Target, a DUF2203 family protein from Chloroflexota: MQTPRFSFMEPMMKYFTVEEANALLPKLEPIMKQLLDRRARASRLAQQMGDVLSDLRSNVGGPELSTLTQDFAAIERMIYKIQAHGVVIKDVNAGLLDFLSQRNGRDVYLCWKYGEEKIEYYHELHTGFAGRQHVE

Starting antibody Fv: VH: EVQLVESGGGLVQPGGSLRLSCAASGFIVSLYTMHWVRQAPGKGLEWVASIALYSSKISYADSVKGRFTISADTSKNTAYLQMNSLRAEDTAVYYCARDDILTAPYSLDYWGQGTLVTVSS VL: DIQMTQSPSSLSASVGDRVTITCRASQSILDYLAWYQQKPGKAPKLLIYSANSLQSGVPSRFSGSRSGTDFTLTISSLQPEDFATYYCQQSYNYYLNPFTFGQGTKVEIK

Modelled complex:
């Protein structure tokens, strides 16, 4: 019997009920907080360092680049962890997650933005956050 | 201002080698996933290779595995594609492109102008 | 391998027309699909990411949608600068990170 050298589960397509999606939030919320915190720091510093390289006027690197590299690696791992639950990250910057669901026989997204207590909204697959409606 | 400039293309005989460069400005190459995508004359787009130094991941299309090597040099802010054992079907314009994991992971938000590689006897 | 099948291969349209281009994935890819525009002699330009998110600087006449494994790019009112070839691209497989593109749809002047 042979086993692969790497046997990570690929993300699976999953339909969520409101209850299932809400039950997952305690796992996802802390990951999203760290992702957003690291992203904000990394984006500011990476832009600052990119501007310096474009100007070719100073030597920027060493500890700052090492810190940014660690942040980007962590961000990628956090994105993977979220996606491994079958959850769609619509906008990393805005902290938006979509959960594929069904409503009246058609596909919709249950929508959660970081900072909201629970999932209370859905939107059609084509409308995004701005078109979301209350699940009740 | 984000820019990507490819160089190193040219005419080469089958079995030959070329090294392509992708000089980046306006961002730090090692903090993004860099990709090579090629387009044969009159044909569609074909992904070739990716490198993400921040996570030590490198990937290749099956059609180039064992022949092409992607790399990046942070000190020069440049990505590279070493192409060995070139074949006629490798004839294409080669683009480098950037993948911003912070905004839209696995989408290519900036592209270079491309460099033409012609493999012909 | 995830195959992306675009239709149609080409179409003719007039300025002001509503244009729809379809891309079908050979398996579920969730929303991991991007749309690109390419003009002759130029590099591709990202239009839509994550199936329906509009890239910064892209006109709002472009939109994307998904129904299962079918993805649609819509141009609500075609402009002269929109005559180009359009490609879809999937990015679902994280471990191999293989991007596969559709074969392209050429939009021509009628």
């Amino acid at each position: 019997m042979q086993t692969p050298r790497f046997s990570f589960m690929e993300p699976m397509m999953k339909y969520f009920t409101v209850e299932e999606a809400n039950a997952l939030l305690p796992k996802l919320e802390p990951i999203m907080k760290q992702l957003l915190d690291r992203r904000a720091r990394a984006s500011r510093l990476a832009q600052q360092m990119g501007d310096v390289l474009s100007d070719l006027r100073s030597n920027v690197g060493g500890p700052e680049l090492s810190t940014l590299t660690q942040d980007f690696a962590a961000i990628e791992r956090m994105i993977y962890k979220i996606q491994a639950h079958g959850v769609v990250i619509k906008d990393v910057n805005a902290g938006l997650l979509d959960f594929l669901s069904q409503r009246n026989g058609r596909d919709v997204y249950l929508c959660w933005k970081y900072g909201e207590e629970k999932i209370e909204y859905y939107h059609e697959l084509h409308t995004g956050f701005a078109g979301r409606q209350h699940v009740e | 201002e984000v820019q990507l400039v490819e160089s190193g293309g040219g005419l080469v005989q089958p079995g030959g080698s070329l090294r392509l460069s992708c000089a980046a400005s306006g961002f730090i190459v090692s903090l993004y996933t860099m990709h090579w995508v090629r387009q044969a004359p009159g044909k569609g787009l074909e992904w070739v290779a990716s490198i993400a130094l921040y996570s030590s991941k490198i990937s290749y299309a099956d059609s180039v595995k064992g022949r092409f090597t992607i790399s990046a040099d942070t000190s020069k802010n440049t990505a590279y594609l070493q192409m060995n054992s070139l074949r006629a079907e490798d004839t294409a314009v080669y683009y480098c492109a950037r993948d911003d994991i912070l905004t839209a992971p696995y989408s290519l938000d900036y592209w270079g102008q491309g460099t033409l590689v012609t493999v012909s006897s | 391998d995830i195959q992306m099948t675009q239709s149609p291969s080409s179409l003719s349209a007039s300025v002001g027309d509503r244009v729809t281009i379809t891309c079908r994935a050979s398996q579920s890819i969730l929303d991991y699909l991007a749309w690109y525009q390419q003009k002759p002699g130029k590099a591709p330009k990202l239009l839509i990411y994550s199936a329906n998110s509009l890239q910064s600087g892209v006109p709002s006449r472009f939109s994307g949608s998904r129904s299962g494994t079918d993805f649609t790019l819509t141009i609500s009112s075609l402009q002269p600068e929109d005559f180009a070839t359009y490609y879809c691209q999937q990015s679902y497989n994280y471990y191999l990170n293989p991007f596969t593109f559709g074969q392209g749809t050429k939009v021509e002047i009628k």

The site had a hydrophobic side and a more polar one. The heavy chain covered a helical surface including target Met49, Leu53, Leu65, Leu68, Phe72 and Ile79, with acidic Glu76 alongside. The light chain met target Tyr80, Gln83, Lys90 and Tyr109, and a loop carrying Phe8 and Pro11. Numbering here is sequential along each chain. All structures and effects on binding were a prediction model's guesses, presumably reasonable but never measured.

The first variant made heavy-chain Leu31Tyr in CDR-H1, where leucine lay against target Leu65, Leu68, Thr69 and Phe72. Once tyrosine was in the sequence, predicted affinity was lower, and the starting design remained the running best. The antibody could no longer be placed reliably. A larger ring with a polar hydroxyl may have fitted this mostly hydrophobic patch poorly.

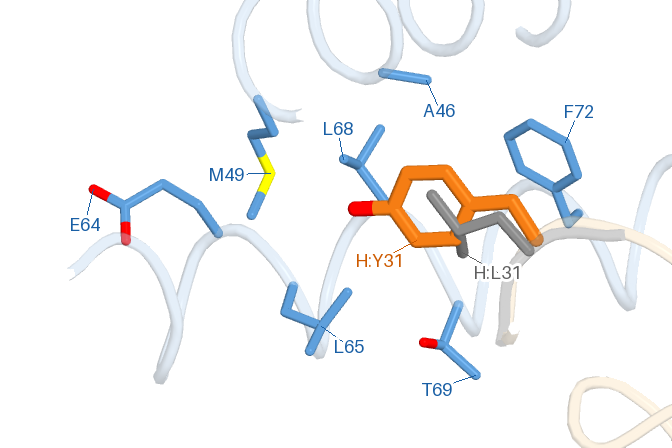
Heavy-chain Leu31Tyr laid onto the earlier pose, with the old side chain gray, the new one orange, and target residues including Leu65, Leu68 and Phe72 blue. Only one of the repeated predictions is pictured each time, with dashes for its possible hydrogen bonds; the description keeps to bonds found in a majority of the models.

Heavy-chain Ser55Thr changed a CDR-H2 residue that hydrogen-bonded to target Glu76. With threonine, the modelled complex seemed more loosely bound, and serine was kept. No dependable binding geometry emerged. Since threonine retains the hydroxyl, its extra methyl group was the likely difficulty.

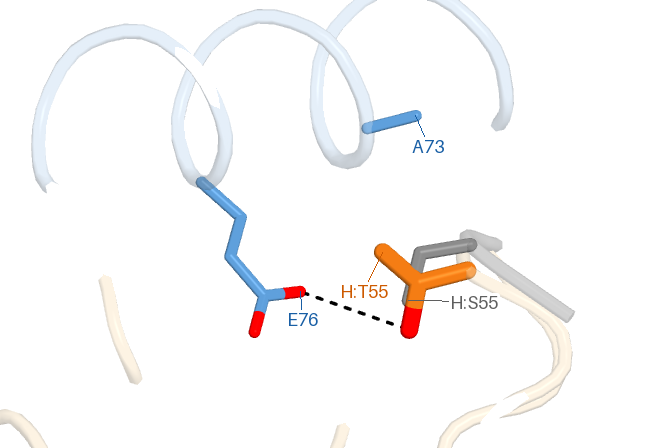
Heavy-chain Ser55Thr beside target Ala73 and Glu76.

The next variant paired heavy-chain Tyr106Phe in CDR-H3 with light-chain Tyr94Arg in CDR-L3. Tyr106 had only grazed target Glu76, while Tyr94 lay against target Gln83 and hydrogen-bonded to it. The pair was a predicted improvement and became the running best. Phe106 now rested on target Ile79, and Arg94 formed a salt bridge with Glu76, which light-chain Tyr95 also engaged. Both charge pairing and nonpolar contact could have helped, and this variant alone could not separate them.

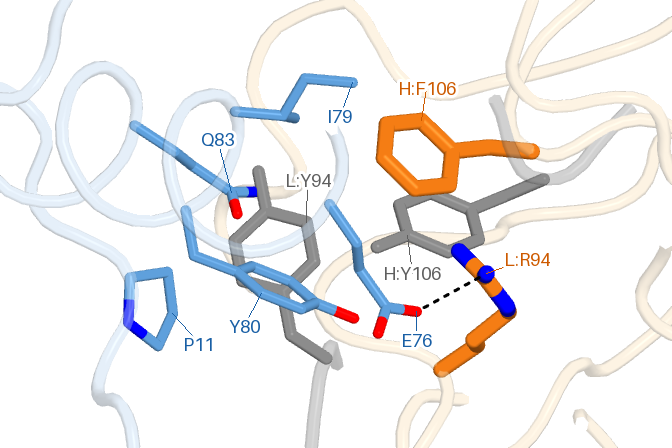
Light-chain Tyr94Arg and heavy-chain Tyr106Phe with target Glu76, Ile79 and Gln83.

Heavy-chain Leu31Trp and Tyr54Leu came together. Leu31 had touched target Leu65, Leu68 and Phe72, and Tyr54, in CDR-H2, had touched Phe72 and Glu76. Once both substitutions were in, predicted affinity was far lower, and neither was kept. The complex had no trustworthy arrangement. Crowding at one position and lost aromatic contact at the other were both plausible causes.

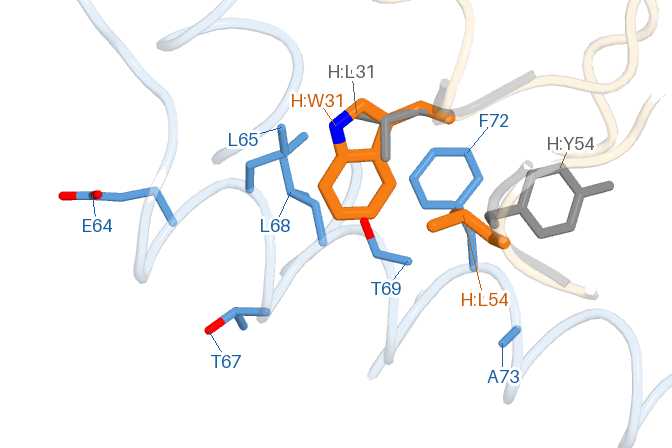
Heavy-chain Leu31Trp and Tyr54Leu laid onto the earlier pose, near target Leu65, Leu68 and Phe72.

Heavy-chain Phe27Gly and Lys57Arg altered a CDR-H1 residue with no persistent target contact and a CDR-H2 residue that by then only brushed target Glu76. With both, the modelled complex seemed more tightly bound, and this became the running best. Gly27 still made no lasting contact, and Arg57 only brushed Glu76, so the contacts did not explain the gain.

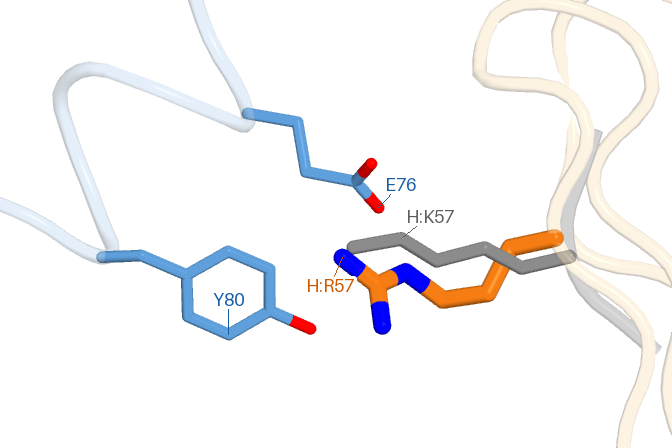
Heavy-chain Lys57Arg near target Glu76 and Tyr80.

Heavy-chain Leu31Ile and Tyr54Gly followed. Leu31 had sat on target Leu65, Leu68 and Phe72, while Tyr54 covered Thr69 and Phe72 and hydrogen-bonded to Glu76. The prediction was a regression from the running best. Ile31 exchanged Leu65 for Thr69, and Gly54 merely skimmed target Thr69 and Ala73. Losing the tyrosine's ring and hydroxyl probably mattered, though isoleucine may have contributed.

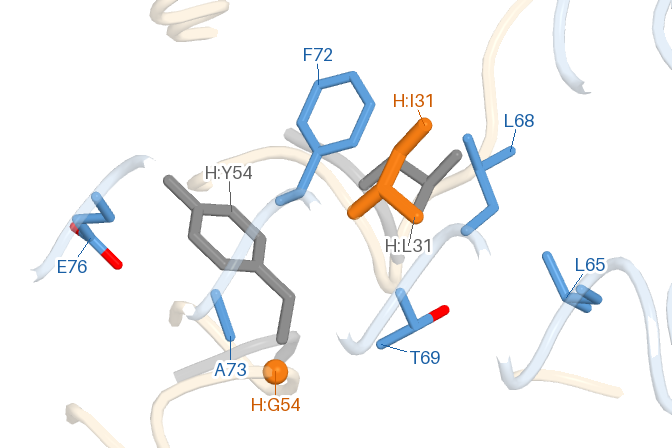
Heavy-chain Leu31Ile and Tyr54Gly with target Leu65, Thr69, Phe72 and Glu76.

Heavy-chain Ile28Trp enlarged a CDR-H1 residue that rested on target Leu53. Once tryptophan was present, computed affinity was lower, and isoleucine stayed. Trp28 reached target Met49 and Gly50 as well as Leu53. The wider contact offered no explanation for the loss, and showed that touching more residues need not help.

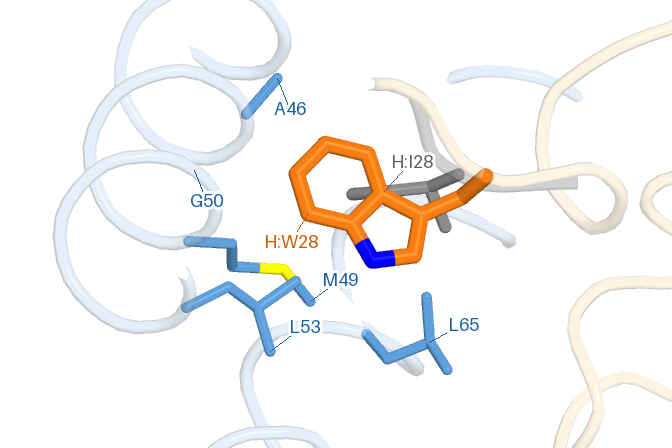
Heavy-chain Ile28Trp beside target Met49, Gly50 and Leu53.

Heavy-chain Ser30Tyr and light-chain Gln27Trp changed the first CDR of each chain, where the old residues had scarcely reached target Leu65 and Pro11, respectively. With these aromatics, the modelled complex seemed more loosely bound, and both were dropped. Tyr30 met Leu65 and hydrogen-bonded to target Thr69, while Trp27 lay on target Glu10. These added contacts left the decline unexplained.

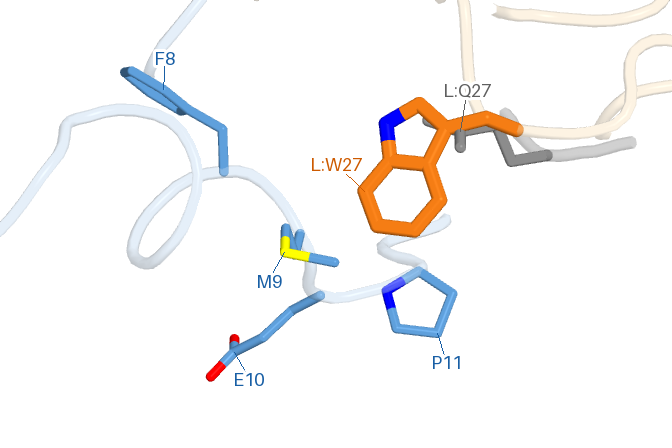
Light-chain Gln27Trp beside target Phe8, Met9, Glu10 and Pro11.

Heavy-chain Ser30Leu was paired with heavy-chain Tyr54Asn. The serine had grazed target Leu65, and the tyrosine had engaged Thr69, Phe72 and Glu76. In the prediction, this variant fell behind the running best. Leu30 found no lasting partner, and Asn54 lay against target Ala73 alone. Asparagine was probably too short to replace tyrosine, although its effect was not isolated.

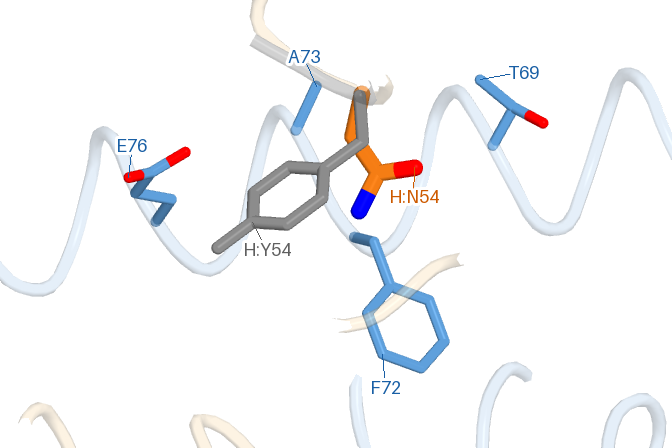
Heavy-chain Tyr54Asn with target Thr69, Phe72, Ala73 and Glu76.

Heavy-chain Tyr54Ser, on its own, replaced that same ring over target Thr69, Phe72 and Glu76. Once serine was in the sequence, expected affinity was lower, so tyrosine remained. Ser54 made only glancing contacts and lost the hydrogen bond to Glu76. Like the other replacements here, it suggested a need for both aromatic surface and a hydroxyl with enough reach.

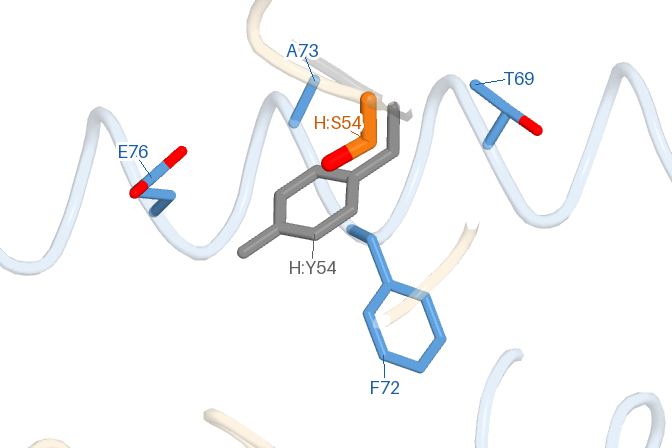
Heavy-chain Tyr54Ser with target Thr69, Phe72, Ala73 and Glu76.

Heavy-chain Phe106Tyr restored the original residue where phenylalanine touched target Ile79. With this reversal, the modelled complex seemed about as tightly bound, and Phe106 stayed. Tyr106 only brushed target Ile79 and Gln83. This tolerance suggested that light-chain Tyr94Arg had supplied more of the earlier paired gain.

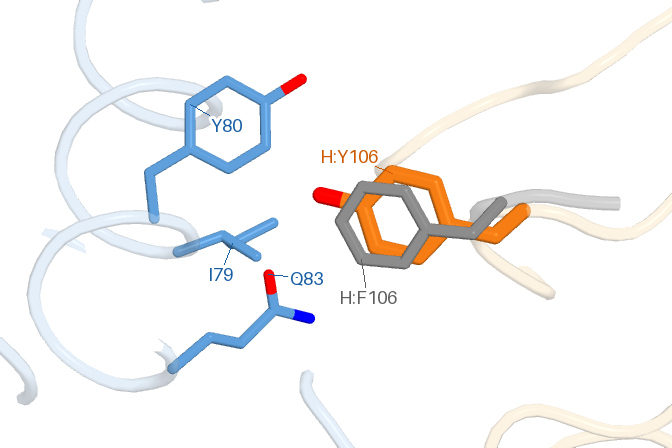
Heavy-chain Phe106Tyr near target Ile79, Tyr80 and Gln83.

Heavy-chain Gly27Leu added a side chain where glycine had no regular target contact. It was a predicted improvement on the running best and was carried forward. Leu27 only grazed target Arg57 and Ser58. Elsewhere, heavy-chain Ile101 traded target Phe72 and Ile75 for Ile79, and light-chain Tyr95 regained target Phe8. The benefit may have been indirect, perhaps through the shape of CDR-H1.

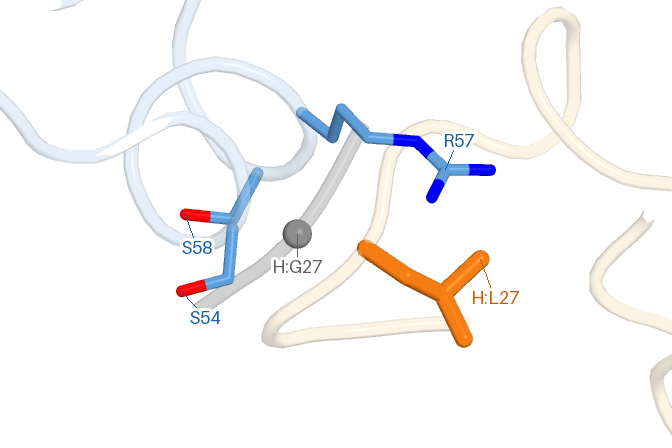
Heavy-chain Gly27Leu near target Ser54, Arg57 and Ser58.

Heavy-chain Pro105Arg replaced a CDR-H3 proline in faint contact with target Val92. Once arginine was in, predicted affinity was higher, giving a new running best. Arg105 held no consistent target contact, but the antibody shifted, bringing heavy-chain Ile28, Leu31 and Tyr54 onto target Met49, Thr69 and Ala73, respectively, while some other contacts lapsed. Removing proline's backbone constraint may have allowed better seating.

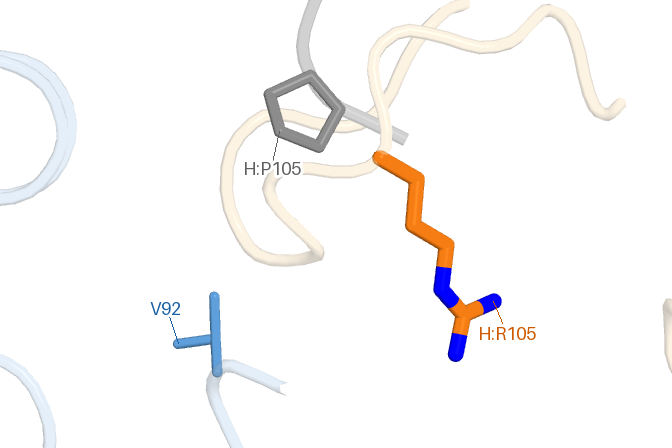
Heavy-chain Pro105Arg with target Val92.

Heavy-chain Leu31Trp was combined with light-chain Ser50Thr in CDR-L2. Leu31 had covered target Leu65, Leu68, Thr69 and Phe72, and Ser50 had a backbone hydrogen bond to target Lys90. With both, the modelled complex seemed far more loosely bound, and neither was kept. Thr50 preserved its bond, but the antibody moved, and Trp31 left Leu65 and Thr69 for target Ala46 and Leu53. Bulk at position 31 was the likelier cause, given the earlier tyrosine result.

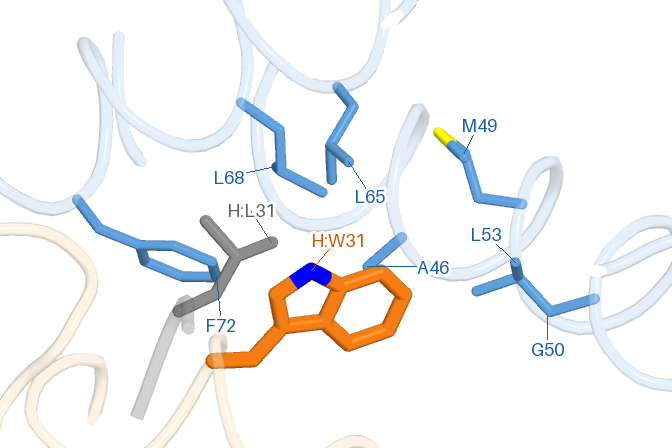
Heavy-chain Leu31Trp among target Ala46, Leu53, Leu65, Leu68 and Phe72.

Heavy-chain Tyr32Phe removed a hydroxyl from a CDR-H1 residue that hardly reached target Ala46. The prediction showed essentially no change from the running best, which was retained. Phe32 made no sustained contact, suggesting that the hydroxyl had contributed little.

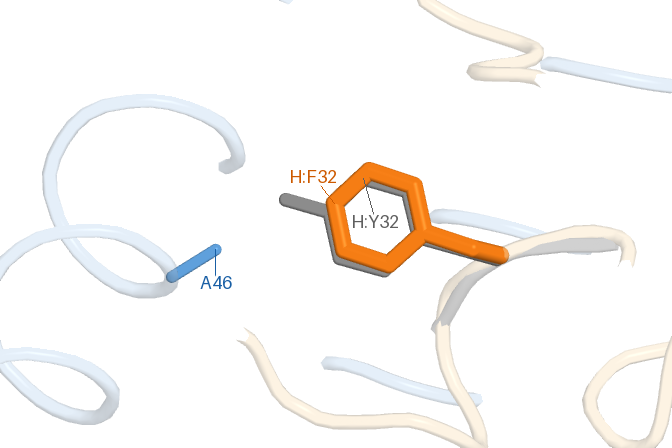
Heavy-chain Tyr32Phe near target Ala46.

The overall best design carried heavy-chain Phe27Leu, Lys57Arg, Pro105Arg and Tyr106Phe, plus light-chain Tyr94Arg. It was predicted to bind far better than the start, with a confidently modelled interface.

Its sequence: VH: EVQLVESGGGLVQPGGSLRLSCAASGLIVSLYTMHWVRQAPGKGLEWVASIALYSSRISYADSVKGRFTISADTSKNTAYLQMNSLRAEDTAVYYCARDDILTARFSLDYWGQGTLVTVSS VL: DIQMTQSPSSLSASVGDRVTITCRASQSILDYLAWYQQKPGKAPKLLIYSANSLQSGVPSRFSGSRSGTDFTLTISSLQPEDFATYYCQQSYNRYLNPFTFGQGTKVEIK

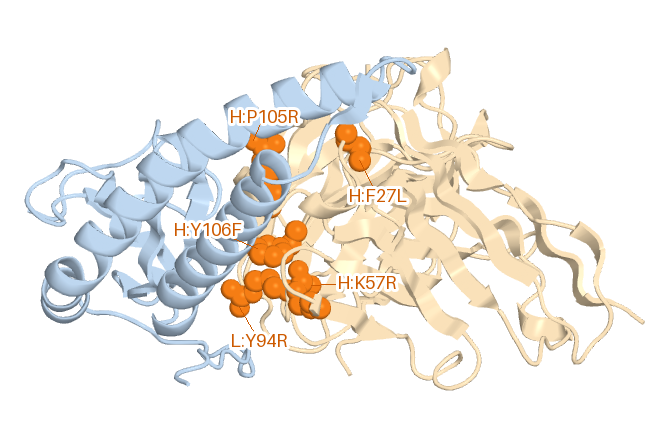
The whole final complex, with the target pale blue, the binder pale orange and the substituted side chains as orange spheres.

The predictions favored moderately sized aliphatic side chains on the target's hydrophobic helices: heavy-chain Ile28 and Leu31, accompanied by the untested Ile101 and Leu102. Around target Glu76, they favored heavy-chain Tyr54, a small hydroxyl at Ser55, and nearby positive charge. In the final model, heavy-chain Arg57 supplied that salt bridge, while light-chain Arg94 lay on target Gln83. Light-chain Asp31, Asn52 and Arg66 held the polar region around target Lys90 and Tyr109, and light-chain Tyr95 spanned target Phe8, Glu76 and Tyr80, though none of these four was varied.

Away from the main contacts, the predictions favored leucine over glycine at heavy-chain 27 and arginine over proline at 105. The heavy-chain changes they argued against were aromatic bulk at 28 or 31, a smaller residue at 54, and threonine's extra branch at 55.